Substitutions in a nanobody against a MORN repeat protein

The target is a MORN repeat variant from Streptomonospora. Its modelled binding site consists mostly of beta strands, with a few loop and helix residues, and it mixes hydrophobic patches with charged side chains.

Target sequence: MGMRVTDADVEQDDDGTVLYRGAPYTGEVVEVAPGGTVVALVTYHRGREHGPWCEWYPDGTPRVEGRVEFGRGAVGTWRTWHANGRLAEEHEFDDLGRRRAERRWDSEGTPTAERVYPDPA

The binder is a nanobody of 119 residues that meets this site mainly through its loops CDR1, CDR2 and CDR3.

Starting sequence: QVQLQESGGGLVQAGGSLRLSCAASGFTPALRAMGWYRQAPGKEREFVAAIGYIVKGKYADSVKGRFTISRDNAKNTVYLQMNSLKPEDTAVYYCAARQYYGNYLETYWGQGTQVTVSS

In silico complex, binder last:
Amino acid sequence: MGMRVTDADVEQDDDGTVLYRGAPYTGEVVEVAPGGTVVALVTYHRGREHGPWCEWYPDGTPRVEGRVEFGRGAVGTWRTWHANGRLAEEHEFDDLGRRRAERRWDSEGTPTAERVYPDPA
Amino acid sequence: QVQLQESGGGLVQAGGSLRLSCAASGFTPALRAMGWYRQAPGKEREFVAAIGYIVKGKYADSVKGRFTISRDNAKNTVYLQMNSLKPEDTAVYYCAARQYYGNYLETYWGQGTQVTVSS
């Protein structure tokens, strides 16, 4: 079970491990914008990214949503949104972190790109 | 697939400043870390600075107090503000980004940008 601290409370060692008070951190780290809005949340296990990854615009609407699993990177569906709340990007990863698809839309909702990746060998 | 594009290099007199930028494109949203390395002629590539997604920047001793790394996550861009430049800072500066791919922590490199500091 983790806790929540701010980006000011953590450090990173030479290997990239996130530390809280000198020990590998398990829990959430948030970035808080001026005015008190949480604009980023990254979840760690033993100093490595693992769990929910969320970002918000300063008005609190979602900007990025996804999940990381240690040893696999991004997994599942990752989404980003334009500031107007419309879907901007969708990225699909399988349960081993392999890229499977991506889709993009402009701020008017018009598709602008799509790619489907071949099955891994 | 991941592309890193550096910019901002150039020629500057000692004591001057430059700001390097590195934009990531073609890349899925969760970059674990981005940073800068440099290589002077005849020398090995050396670490300069790195920044995690929301974790404080980390610096080589030789640049602490003079260089500042920052990140704009909305643009997937990292910046290196270089102040009080010395001739010893002359090098090709490379952007690097690190991301998990399966069980690997892959490192992606830009093509580099030249920084030349004249005495």

All structures here, and all changes in binding, are computed rather than measured. Residues are numbered sequentially along each chain, without an antibody scheme. Each design is made from the best design so far and compared with it, and its substitutions are carried forward only if predicted binding improves.

Does changing the binder's Ala30 to Trp improve binding, or is it a liability? Prediction: neither; it's neutral. In CDR1, alanine rests against the target's Trp53 and Trp78. Tryptophan keeps Trp78 but exchanges Trp53 for Phe93, so the larger side chain seems only to trade one aromatic neighbour for another.

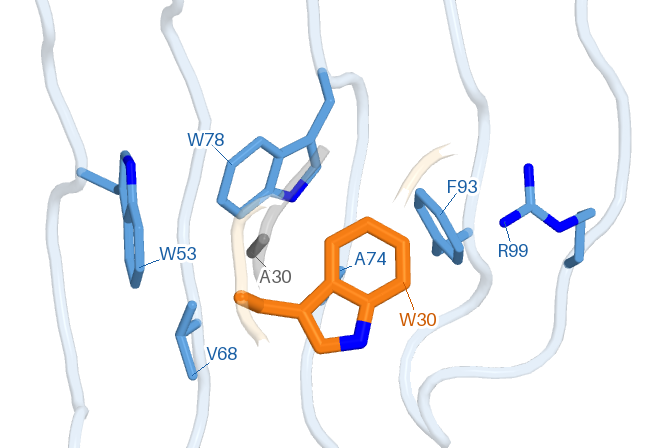
Ala30 to Trp, with the old side chain gray, the new one orange, and target residues, including Trp53, Trp78 and Phe93, blue. These views use one predicted model apiece and draw its polar contacts as dashes; the text follows the consensus of the predictions, so the two can differ.

Will Thr28 to Ile together with Arg32 to Lys, both in CDR1, let the binder engage the target more strongly? Prediction: no, about as strongly. Isoleucine grazes target Glu89, where threonine has no lasting contact. Lysine keeps arginine's salt bridge to target Glu49, loses its hydrogen bond to the backbone of target Gly16, and avoids the like charge of target Arg48. These effects may offset one another.

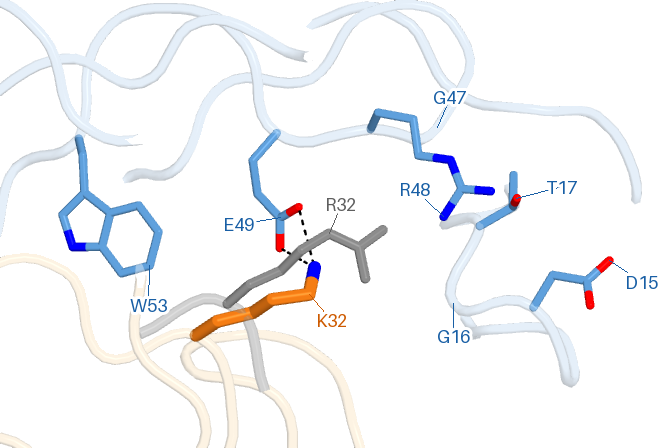
Arg32 to Lys, with target Gly16, Arg48 and Glu49.

May I ask whether Arg32 to Met is bad news for binding? Prediction: no, neither good nor bad. Methionine still lies against target Glu49 but forms neither the salt bridge nor the backbone hydrogen bond, which suggests that this position can do without a positive charge.

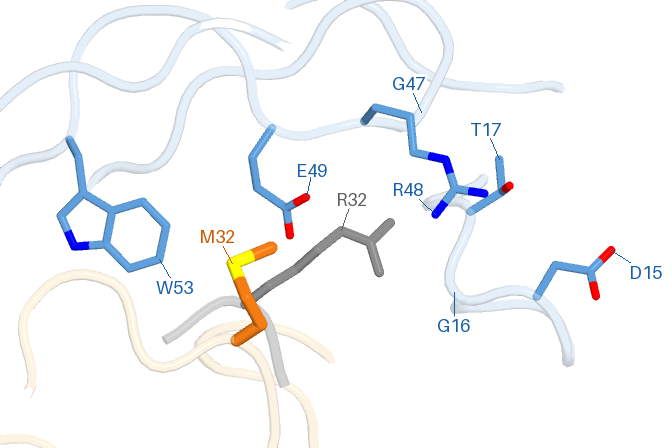
Arg32 to Met, with target Gly16, Arg48 and Glu49.

Is the Lys58 to Val variant a stronger binder? Prediction: no, it binds about as well. This CDR2 lysine lies along target Asp13 and forms a salt bridge with Asp14, whereas valine makes no consistent contact. Salt bridges often give little net benefit, because both charges must shed water to pair, and that may apply here.

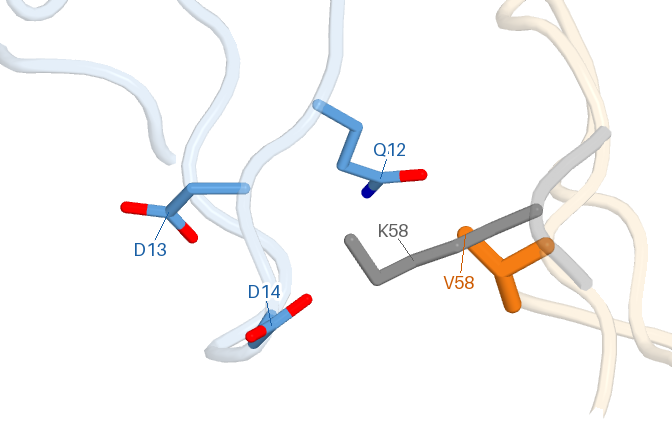
Lys58 to Val, with target Gln12, Asp13 and Asp14.

Is binding preserved with Tyr53 to Phe and Ile54 to Leu, both in CDR2? Prediction: preserved and improved, so this becomes the best design so far. Phenylalanine keeps the ring's contacts with target Ala40, Val42, Trp53 and Glu55, giving up the hydrogen bond to Glu55. Leucine stays on target Val29, Val30, Ala40 and Val42 and exchanges Glu31 for Asp7. The pair may fit these largely hydrophobic strands better, but neither substitution can take the credit alone.

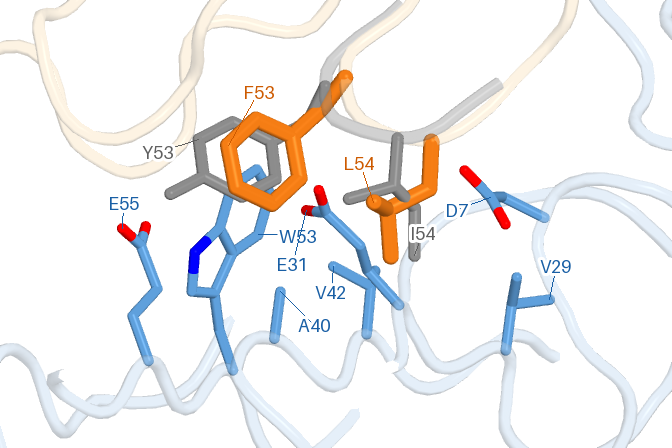
Tyr53 to Phe and Ile54 to Leu, with target Asp7, Val29, Ala40, Val42, Trp53 and Glu55.

Does the Phe27 to Met variant bind more tightly than the best design so far? Prediction: no; binding is weaker. This CDR1 phenylalanine sits among target Trp78, His91, Phe93 and Arg99, and methionine retains only His91. A flat, rigid ring probably suits this aromatic cluster better than a flexible chain does.

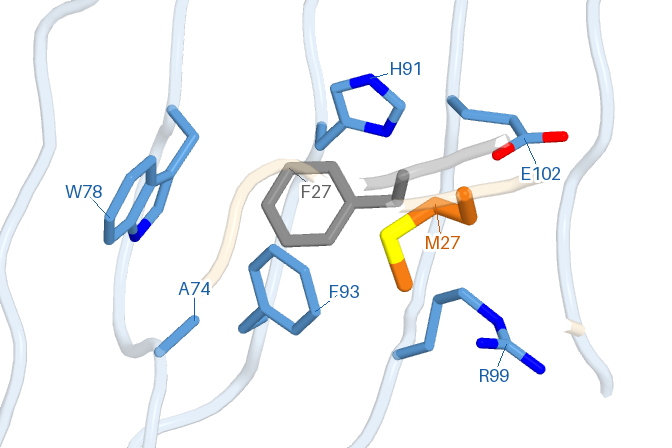
Phe27 to Met, with target Trp78, His91, Phe93 and Arg99.

Does Tyr100 to Trp, in CDR3, improve binding, or is it a liability? Prediction: it's neutral. Tyrosine lies over target Gly73, and tryptophan does the same while also reaching Val68. Glycine leaves the backbone accessible, and either ring appears able to cover it.

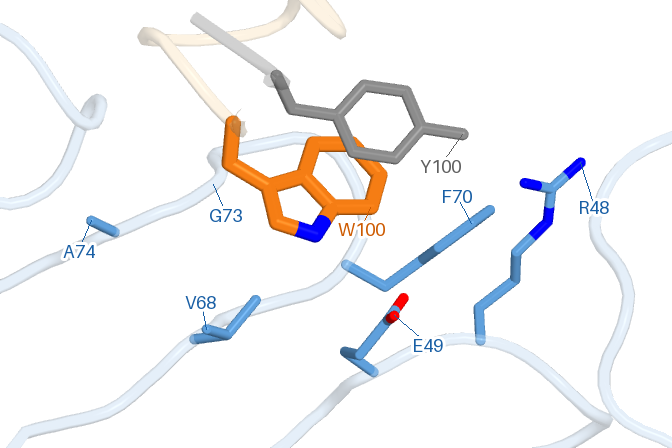
Tyr100 to Trp, with target Val68 and Gly73.

Will Arg32 to Tyr give the binder a stronger hold on the target? Prediction: no, about as strong. Tyrosine leans on target Glu49 without the salt bridge, and the contacts with target Gly16 disappear. Again an uncharged residue stands in for arginine at no apparent cost.

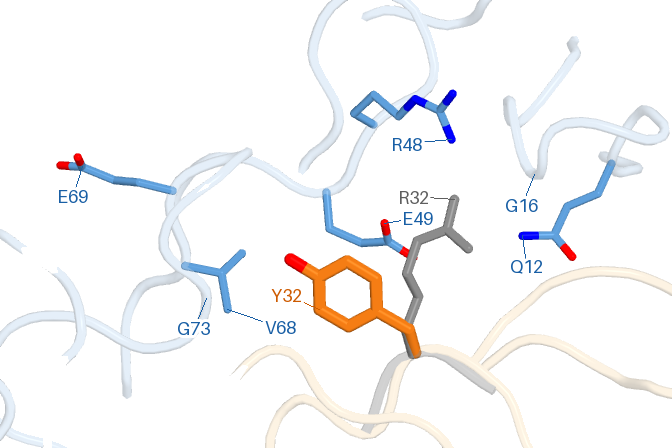
Arg32 to Tyr, with target Gly16, Arg48 and Glu49.

Is Arg32 to Ala bad news for binding? Prediction: no, neither good nor bad. Alanine only brushes target Glu49 and makes none of arginine's polar bonds, while binder Lys58 gains a hydrogen bond to the backbone of target Asp14. Arginine seems to contribute little overall, perhaps because repulsion from target Arg48 offsets its attractions.

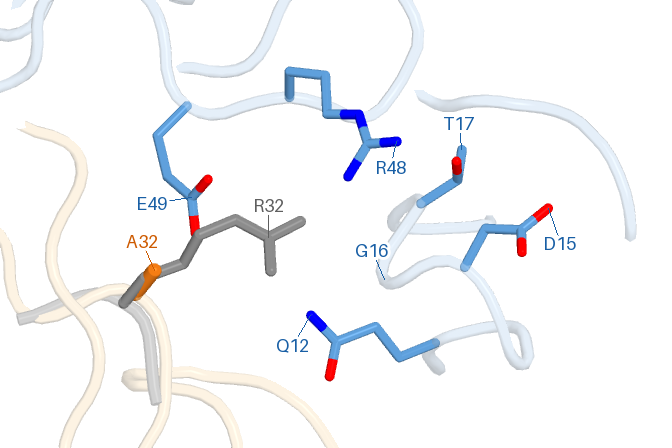
Arg32 to Ala, with target Gly16, Arg48 and Glu49.

Is the Tyr101 to Ser variant a stronger binder? Prediction: no, it binds about as well. This CDR3 tyrosine only skims target Arg99, and serine has no regular partner. A ring so lightly engaged presumably has little to lose.

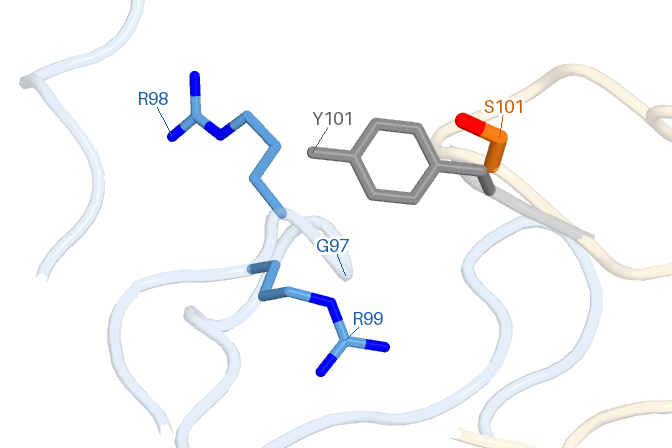
Tyr101 to Ser, with target Gly97, Arg98 and Arg99.

Is binding preserved in the Phe53 to Ile variant? Prediction: yes, essentially preserved, and phenylalanine stays. Isoleucine loses target Ala40 but keeps Val42, Trp53 and Glu55. A bulky hydrophobic side chain may be enough here, although new contacts elsewhere, including a hydrogen bond from binder Asn76 to target Arg63, could be compensating.

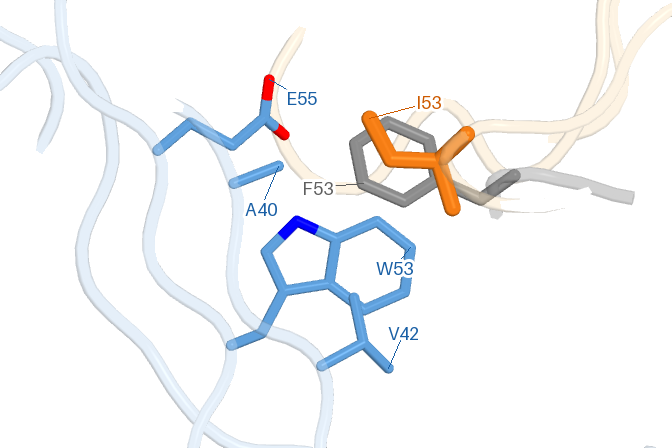
Phe53 to Ile, with target Ala40, Val42, Trp53 and Glu55.

Does the Leu31 to Ile variant bind the target more tightly than the best design so far? Prediction: yes, more tightly, and the substitution is carried forward. Both versions of this CDR1 residue only graze target Trp53, so the local contacts do not explain the gain. In CDR3, binder Gly102 gains a backbone hydrogen bond with target Ala74, and binder Asn103 meets target Gly97. Isoleucine, which branches nearer the backbone, may act indirectly on how the loops sit.

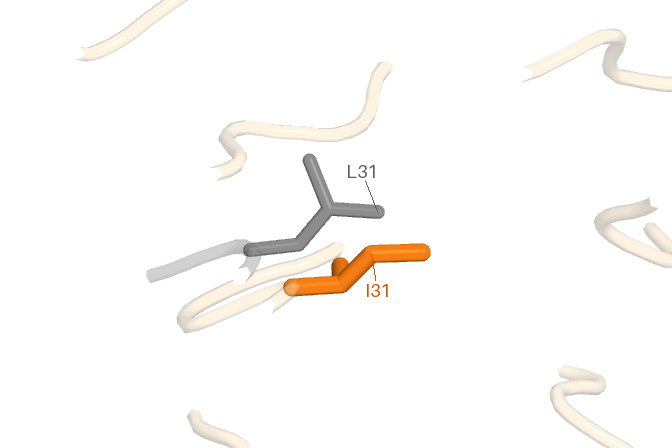
Leu31 to Ile, with no target residue near enough to be drawn.

Does Arg32 to Asn improve binding, or is it a liability? Prediction: it's a liability. Asparagine replaces the salt bridge to target Glu49 with a hydrogen bond and no longer reaches target Gly16. Losing arginine's bonds is unlikely to be the whole cause, since alanine is tolerated in an earlier design. Binder Lys56 also loses its hydrogen bond to target Ala8, and binder Tyr101 leaves target Phe93, so asparagine may unsettle the wider interface.

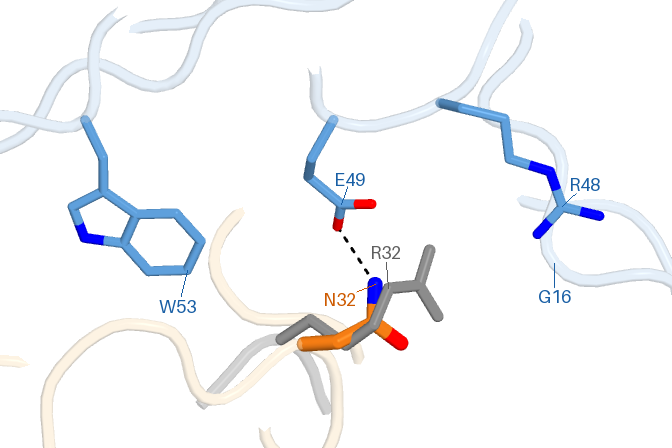
Arg32 to Asn, with target Gly16, Arg48 and Glu49.

Will Gly26 to Phe together with Ala30 to Ser let the binder engage the target more strongly? Prediction: no, far less strongly. Glycine's faint contact with target Glu89 vanishes, and serine merely brushes target Ala74, whereas alanine rests on Trp78. The binder shifts position, and its Pro29 comes away from target Val64 and Thr80. CDR1 may need glycine's backbone freedom, or a nonpolar residue at position 30; this design cannot separate the two.

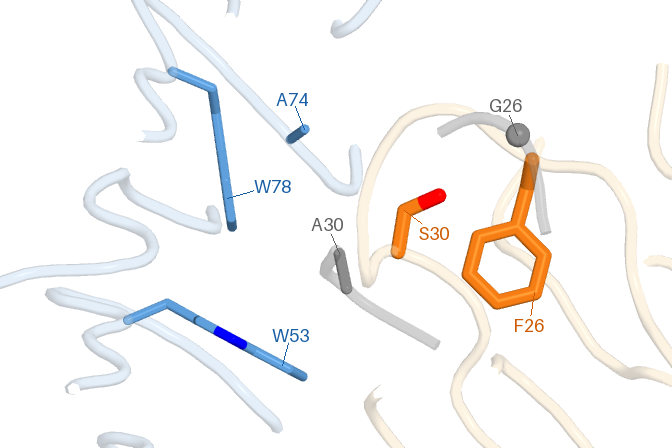
Gly26 to Phe and Ala30 to Ser, with target Trp53, Ala74 and Trp78.

May I ask whether Val55 to Ser is bad news for binding? Prediction: yes, very bad news. This CDR2 valine nestles against target Val10, Glu11, Gln12 and Val18, and serine holds none of them. Nearby, binder Phe53 slips off target Trp53 and Glu55. Valine probably anchors the loop by burying nonpolar surface, which a small polar side chain does poorly.

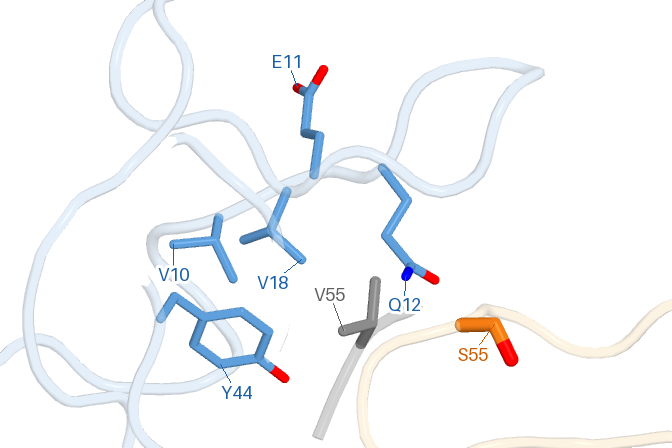
Val55 to Ser, with target Val10, Glu11, Gln12 and Val18.

Is the Leu54 to Lys variant a stronger binder? Prediction: no, it's a far weaker binder. Leucine touches target Asp7 and covers Val29, Val30, Ala40, Leu41 and Val42. Lysine leaves that hydrophobic patch to meet target Gln12 and form a salt bridge with Asp7. Burying a charge among nonpolar residues is costly, and the new ion pair apparently cannot repay the lost packing.

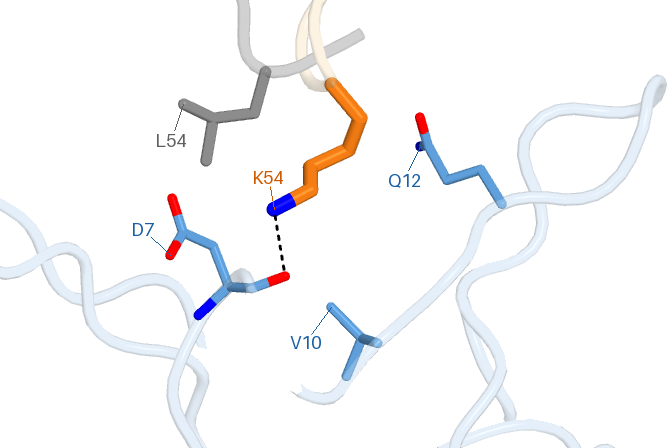
Leu54 to Lys, with the old binder laid onto the new pose, beside target Asp7, Val10 and Gln12.

Is binding preserved in the Asn103 to Ser variant? Prediction: preserved and improved, making this the best design so far. Serine keeps this CDR3 position's backbone hydrogen bond with target Gly97, though it no longer presses against that residue. Target Ala74 gains a contact with binder Tyr100 and loses its hydrogen bond with binder Gly102. The smaller side chain may let the loop settle better, but the contacts give no clear reason.

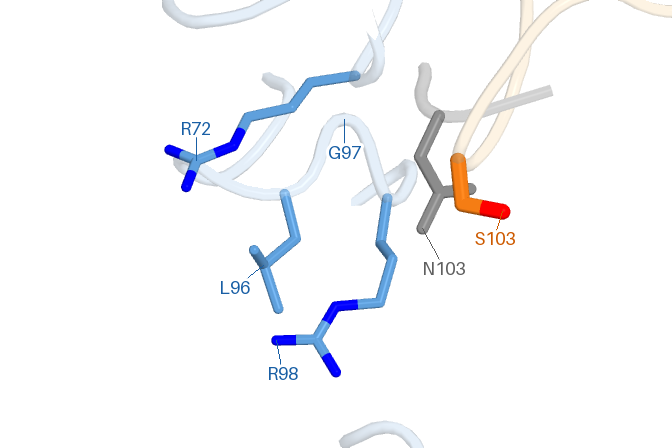
Asn103 to Ser, with target Arg72, Leu96, Gly97 and Arg98.

Does the Tyr100 to Arg variant bind more tightly than the best design so far? Prediction: no; binding is weaker. Tyrosine now forms a hydrogen bond to target Glu49 and lies across Val68, Gly73 and Ala74. Arginine instead runs along target Gly71, Arg72 and Gly73. Since tryptophan is tolerated in an earlier design, the aromatic face is probably what this surface favors.

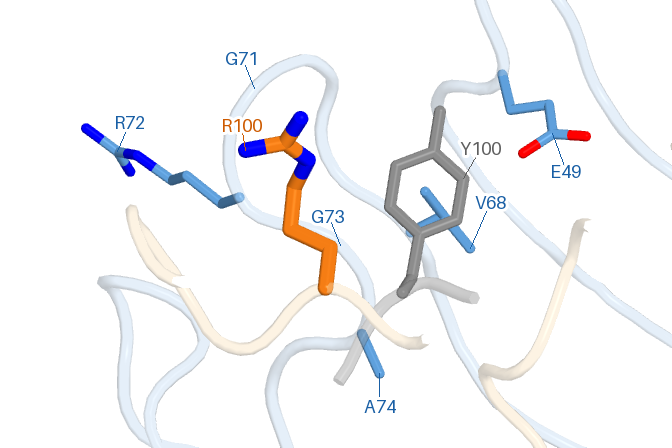
Tyr100 to Arg, with target Glu49, Val68, Gly71, Arg72, Gly73 and Ala74.

Does Gly102 to Tyr improve binding, or is it a liability? Prediction: it's a severe liability. This CDR3 glycine lightly touches target Arg72, Ala74, Phe93 and the loop from Gly97 to Arg99. Tyrosine lies against target Leu96 and Arg98, while binder Tyr100 loses its hydrogen bond to target Glu49 and its contact with Val68. There seems to be no room for a ring unless CDR3 rearranges.

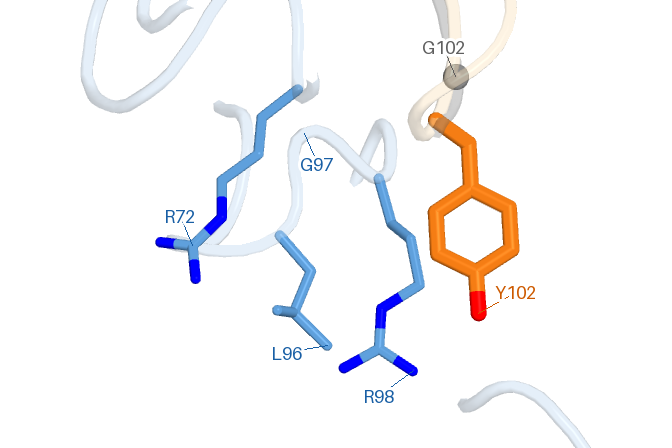
Gly102 to Tyr, with the old binder laid onto the new pose, beside target Arg72, Leu96, Gly97 and Arg98.

The best design overall carries Leu31 to Ile, Tyr53 to Phe, Ile54 to Leu and Asn103 to Ser. It is predicted to bind far better than the starting design, and its interface is modelled with confidence.

Final sequence: QVQLQESGGGLVQAGGSLRLSCAASGFTPAIRAMGWYRQAPGKEREFVAAIGFLVKGKYADSVKGRFTISRDNAKNTVYLQMNSLKPEDTAVYYCAARQYYGSYLETYWGQGTQVTVSS

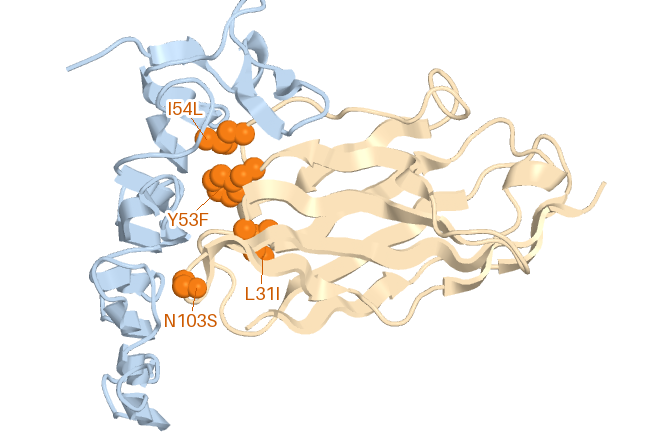
The whole final complex, with the target pale blue, the binder pale orange, and the side chains that differ from the start as orange spheres.

What, then, does this target want from a binder? The predictions favor a hydrophobic CDR2 laid against the target's strands, with Phe or Ile at binder position 53, Leu at 54 and Val at 55. They also favor aromatic rings in the other loops: Phe at 27, near target His91, and Tyr or Trp at 100, over target Val68 and Gly73. Binder Ile31, Gly102 and Ser103 are preferred too, probably for the loop shapes they allow.

The binder's charged contacts appear to matter less. Lys58 can give way to valine, and Arg32 to several residues, though asparagine fares worse. The predictions argue most strongly against a charge at binder position 54, a small polar residue at 55, bulk at 102, and the combination of Phe26 with Ser30.